Fitting a nanobody to a Sulfurimonas nucleotidyltransferase

We start with a nanobody of 112 residues that has no settled way of sitting on its target, a nucleotidyltransferase family protein from Sulfurimonas, or possibly one domain of it. The structures and the changes in binding we will discuss all come from computation, with nothing measured.

Here is the target: MTLNSIINFLHEHKDELKQDYYVEEIGVFGSYAKHQEKESSDIDFFVKFSQKSYRNLTRLYDYFEKAFGKKVDIITEHKNMRPSLRREIQSSIIYG

And here is the starting nanobody: EVQLVESGGGLVQAGGSLRLSCVASGIDNIFGNIAWYRQPPGNERDWVATISFFRIKYADSVKGRFTVSRDNAKNTLYLQMNSLEPEDTATYYCWDTVTEIWGQGTLVTVSS

Residues are numbered straight along each chain, without an antibody numbering scheme. Swaps are always in the nanobody, and each candidate is compared with its parent, the leading design at that point.

We begin with F54→S + T97→Y, in CDR2 and CDR3, and the candidate ranks worse than the starting design. One position gives up an aromatic ring and the other gains one. Neither design can be placed reliably on the target, so there are no contacts to explain the difference.

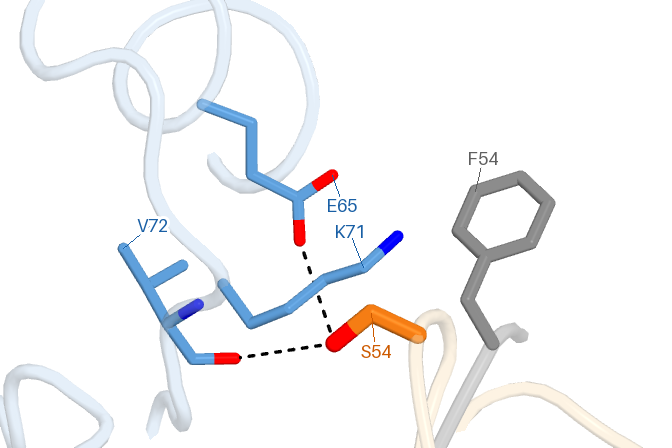
F54→S near target E65, K71 and V72, with the old binder laid onto the new pose, the old side chain gray, the new one orange and target residues blue. The close-ups each come from a single predicted structure, whose polar contacts are dashed; a bond that most other predictions lack is treated as absent in the text.

N29→K + I34→A, both in CDR1, underperforms in silico. It adds a positive charge and trims a hydrophobic side chain, but the binding position remains uncertain and we cannot say which swap matters.

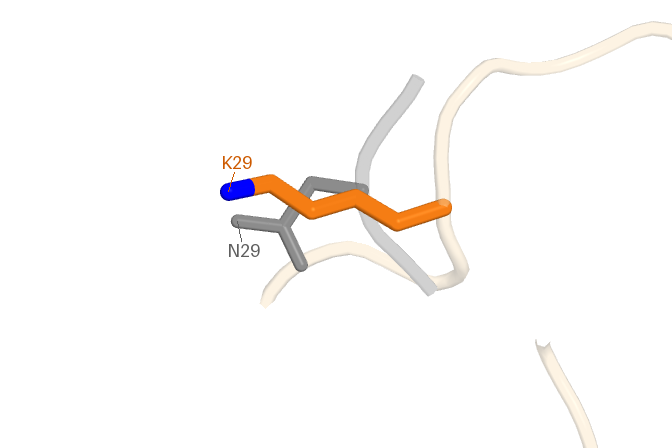
N29→K, with the old binder laid onto the new pose and no target residue close enough to draw.

Now take F53→R, in CDR2. This swap is predicted to stabilize the complex, and for the first time we have a credible pose. The arginine lies against target Y61 and forms a salt bridge with target E65, both on a helix. Its long stem can rest on a ring while its charged tip reaches a carboxylate, a pairing phenylalanine cannot offer, and that plausibly anchors the loop. This candidate becomes the parent.

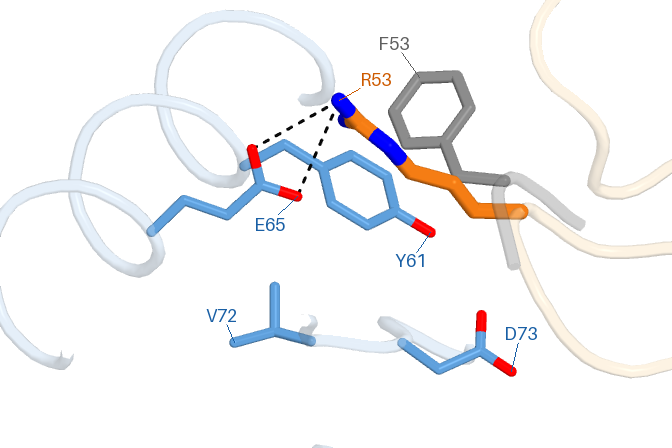
F53→R with target Y61, E65, V72 and D73.

With I27→N + F54→M + R55→E, predicted affinity is lower. In the parent, I27 of CDR1 rests on target Y54. In CDR2, F54 covers target D42, K71 and V72, and R55 forms a salt bridge with target D44. The candidate has no dependable pose. Putting a glutamate beside an aspartate is a likely liability, though either of the other swaps could contribute.

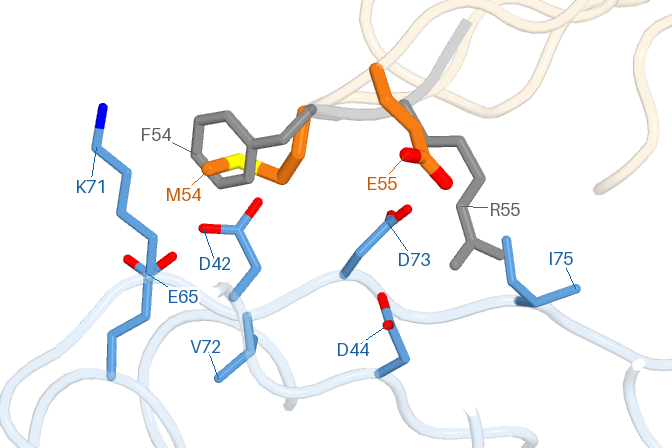
F54→M and R55→E with target residues including D42, D44, K71 and V72.

N33→K + S52→A + V98→A touches all three CDRs and ranks worse. The parent's N33 only grazes target L57, Y61, I74 and I75, but its S52 hydrogen bonds to target D73, and its V98 sits against target S53 and Y54. The alanines remove a hydroxyl and some hydrophobic surface, and either loss might explain why the pose becomes uncertain, as might the added lysine.

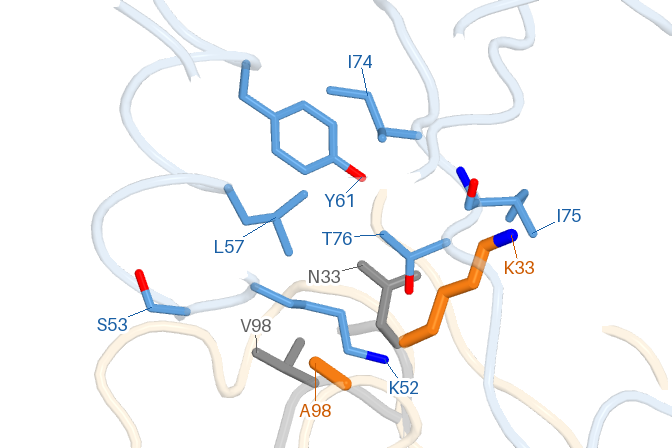
V98→A and N33→K, laid onto the earlier design's pose, with target residues including S53, L57, Y61 and I75.

R53→L + F54→R + T97→Y is predicted to destabilize the complex. Leucine cannot keep the salt bridge to target E65, and the new arginine brings a positive charge to where the phenylalanine met target K71. Tyrosine is also much bulkier than the parent's T97, which touches target H78 and makes a backbone hydrogen bond to target K52. No clear pose survives, and we have several suspects.

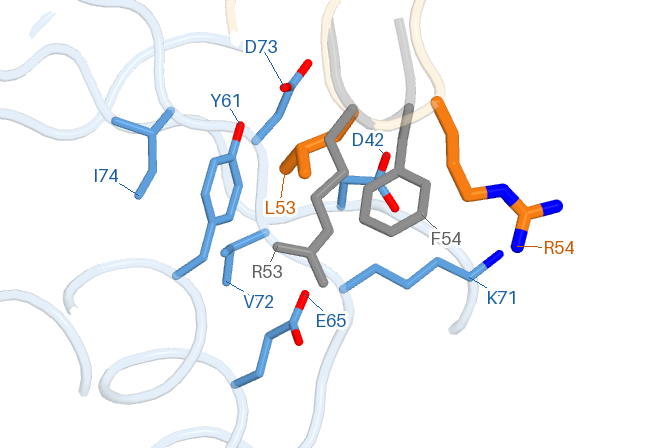
F54→R and R53→L, laid onto the earlier design's pose, with target residues including Y61, E65 and K71.

Next comes R55→N + E100→D, which underperforms the parent in silico and leaves the placement unresolved. Asparagine gives up the salt bridge to target D44. In CDR3, the parent's E100 pairs with target K52 and lies along target H78 and K79, and aspartate offers the same charge with less reach. This candidate alone cannot separate the two effects.

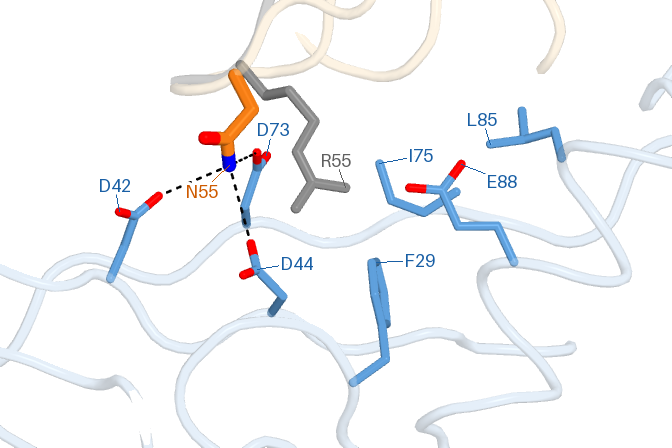
R55→N with target residues including D42, D44 and D73.

For R55→Y + V98→D, predicted affinity is far lower, and again the pose is uncertain. The salt bridge to target D44 is given up, and a carboxylate replaces the valine that lay against target S53 and Y54. Shielding a charge from water is costly, so the aspartate may be a poor fit, although the tyrosine could share the blame.

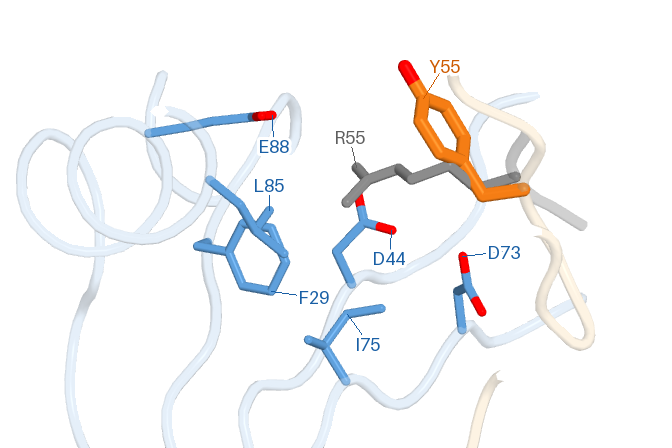
R55→Y, laid onto the earlier design's pose, with target residues including F29, D44 and D73.

S52→N + R53→V ranks worse, with no trustworthy placement. These CDR2 neighbors had supplied a hydrogen bond to target D73 and the hold on target Y61 and E65. Valine is short and uncharged, and asparagine may not fit where the small serine did. The parent still carries only F53→R.

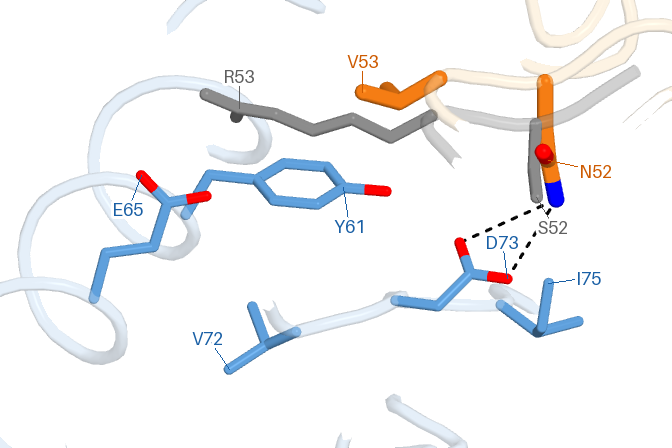
R53→V and S52→N with target residues including Y61, E65 and D73.

Consider N33→E + R55→N, which outperforms the parent in silico. The nanobody's N55 trades the salt bridge with target D44 for a hydrogen bond to target D73, on a strand, where an amide is a natural partner for the carboxylate. Its E33 only brushes target I75, so contacts say little about that swap. We cannot divide the credit, but the D44 salt bridge is evidently dispensable, and the earlier setback with R55→N may have come from E100→D or the different background. Both swaps go forward.

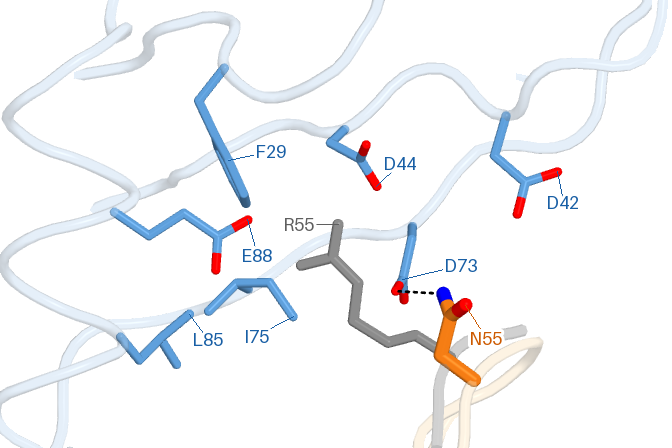
R55→N with target residues including D42, D44, D73 and I75.

The candidate G32→K + S52→E + K57→A has lower predicted affinity. The new K32 in CDR1 reaches target Y54 and L57, while A57 in CDR2, like the lysine before it, hardly meets target R82. The new E52 loses the serine's bond to target D73 and only skims target R82 and L85. Nanobody N55 also lets go of D73, and F31 leaves target T58. New contacts from the nanobody's R53 and F54 do not appear to compensate. A reasonable reading is that an acid is unwelcome so near D73.

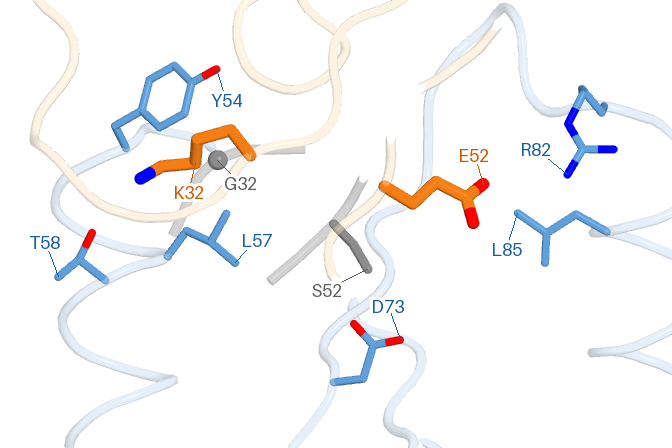
G32→K and S52→E with target residues including Y54, L57, D73 and R82.

On its own, N29→E ranks worse. The asparagine in CDR1 had no lasting contact with the target, and the glutamate makes only a glancing one with target Y54. The contacts do not explain this result.

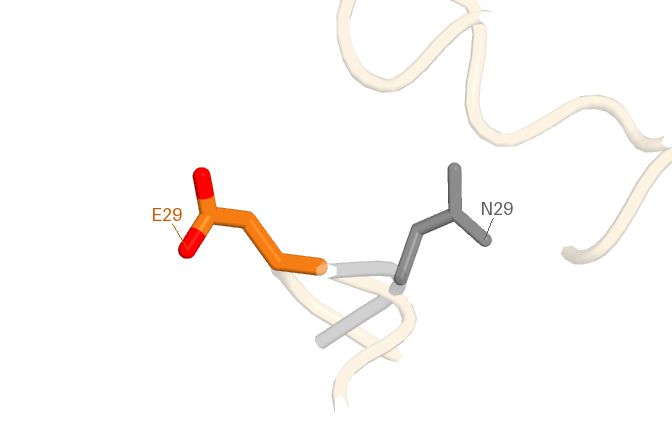
N29→E, with no target residue close enough to draw.

T97→V, in CDR3, is predicted to destabilize the complex. Valine has nearly the shape of threonine, and it keeps both the backbone hydrogen bond to target K52 and the contact with target H78. Nearby, nanobody W95 gains contact with H78 as E100 loses it. That small rearrangement offers no clear cause.

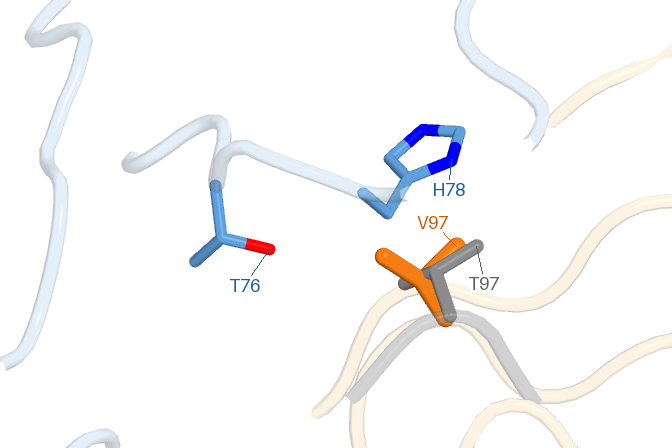
T97→V with target T76 and H78.

With R53→S alone, the candidate ranks far worse and its pose becomes uncertain. Serine has neither the length to lie along target Y61 nor the charge to pair with target E65. Because nothing else changes, this is strong support for the arginine as an anchor, and it fits what we saw with phenylalanine, leucine and valine here.

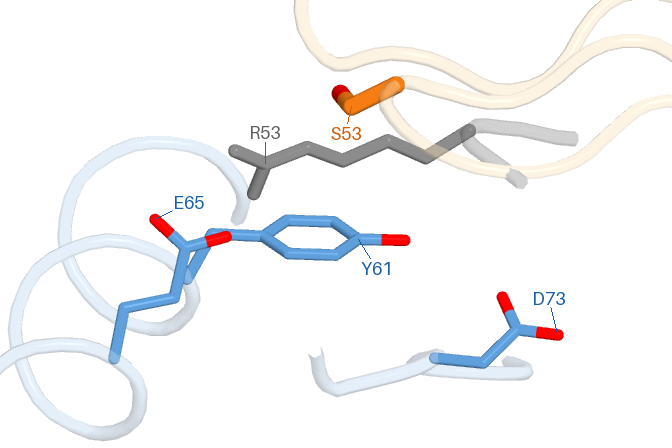
R53→S with target Y61, E65 and D73.

G32→E underperforms in silico. Where glycine scarcely reached target Y54, glutamate lies against target L57, and the neighboring E33 settles onto target I75 and hydrogen bonds to target T76. But the nanobody loses the F31 contact with target T58, the W95 contact with target K79, and the E100 salt bridge to target K52. Those losses, or the cost of placing a charge against leucine, may outweigh the gains.

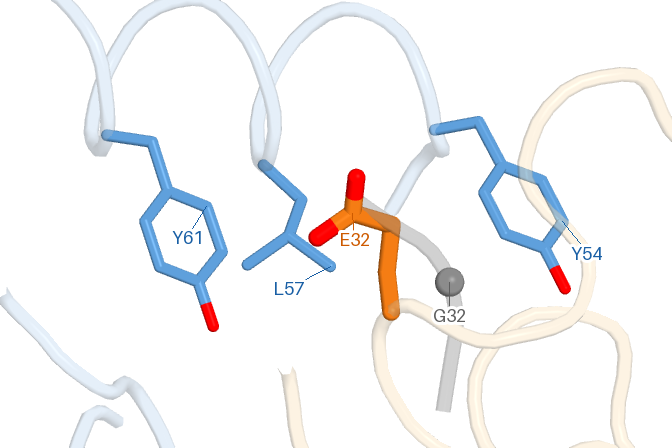
G32→E with target Y54, L57 and Y61.

Now G32→L + K57→Y + V98→I, for which predicted affinity is higher. The nanobody's L32 fits against target L57 and Y61. Its Y57 spreads over target F29, I75, L85 and E88, where lysine had only grazed R82. Its I98 keeps the valine's contacts with target S53 and Y54 and extends to target K52 and L57. Covering largely hydrophobic surface with larger uncharged side chains is a plausible explanation, though no swap is isolated.

Nanobody E33 again engages target I75 and T76, while F31, W95 and E100 lose contact with target T58, K79 and H78, respectively. Much of that also happened with G32→E, so it is unlikely to explain the gain by itself. All three swaps join the parent.

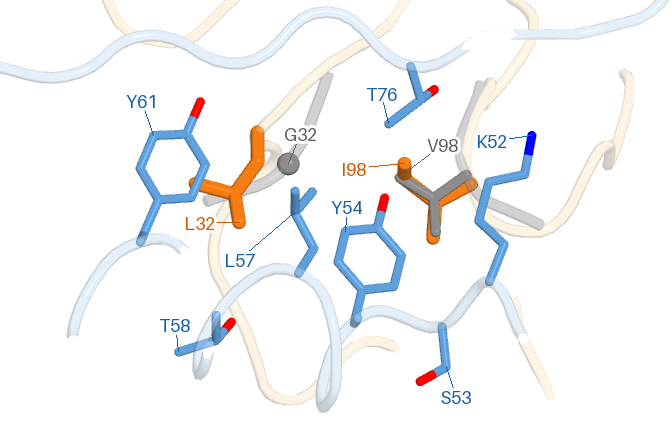
V98→I and G32→L with target residues including K52, S53, Y54, L57 and Y61.

We return to T97→V, and on this parent it ranks better and is kept. As before, the backbone bond to target K52 and the contact with target H78 are unchanged, so contacts do not explain the reversal. Perhaps the new isoleucine next door makes a nonpolar residue more suitable. The same swap can rank differently once its surroundings change.

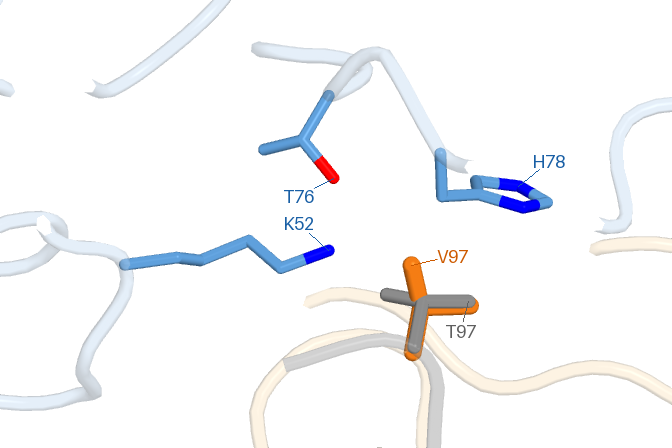
T97→V with target K52, T76 and H78.

I27→V + F54→I leaves predicted affinity about the same. The shorter V27 keeps only a faint touch on target Y54. The nanobody's I54 loses target V72 but retains target D42, K71 and D73, including the backbone hydrogen bond to D73. Its R53 gains a bond to the backbone of V72, while E100 loses its salt bridge to target K52. These changes may offset one another, and the parent stays.

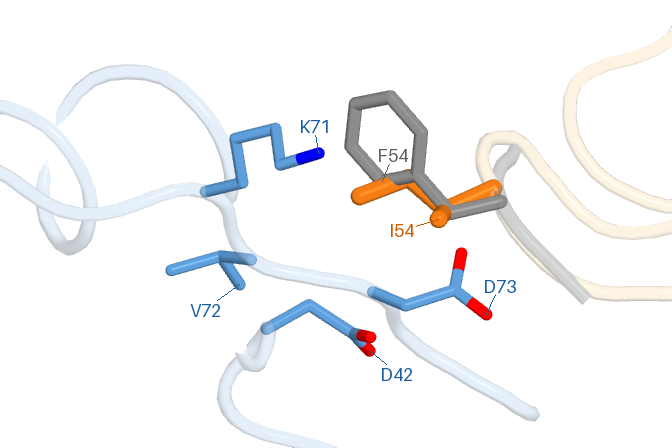
F54→I with target D42, K71, V72 and D73.

The best design overall therefore carries G32→L + N33→E + F53→R + R55→N + K57→Y + T97→V + V98→I. It ranks far better than the start, and its modelled interface is moderately confident.

Its sequence is: EVQLVESGGGLVQAGGSLRLSCVASGIDNIFLEIAWYRQPPGNERDWVATISRFNIYYADSVKGRFTVSRDNAKNTLYLQMNSLEPEDTATYYCWDVITEIWGQGTLVTVSS

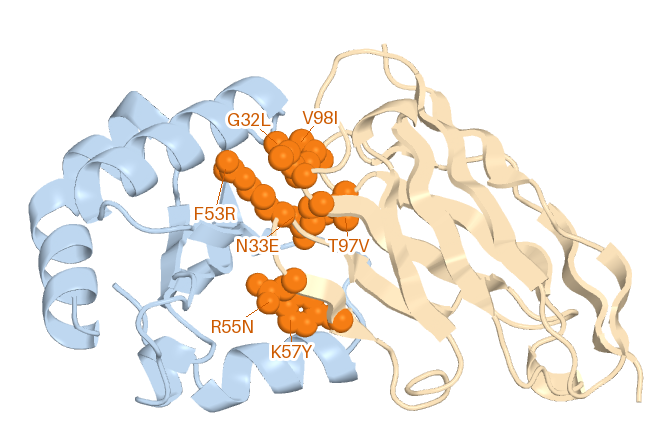
The whole final complex, with the target pale blue, the nanobody pale orange and side chains that differ from the start as orange spheres.

So what does this target want from a binder? Most clearly, the predictions favor arginine at nanobody position 53, lying on target Y61 and pairing with E65. Around it, CDR2 grips target D73 through backbone hydrogen bonds and the small, neutral polar side chains of S52 and N55, with N55 also bonding to target D42 and D44. Between them, position 54 appears to suit a hydrophobic residue, either phenylalanine or isoleucine.

The predictions also favor hydrophobic cover for target Y54 and L57, supplied by the nanobody's I27, L32 and I98, and an aromatic residue at its position 57 over target F29, I75 and L85. Much of that evidence comes from combined swaps. At the margins, nanobody E33 bonds to target T76, V97 rests on target H78, and E100 pairs with target K52. The framework contributes too, with E44, D46 and W47 gathered at target R82, although no candidate tests those residues.

The predictions argue against shortening or neutralizing the nanobody's R53, and against glutamate at its positions 29 and 32. More tentatively, they disfavor acids at nanobody positions 52 and 55, beside the target's aspartates, and at 98, against the target's tyrosine. Extra contacts alone do not ensure a better rank, so each swap needs judging in the design that will carry it.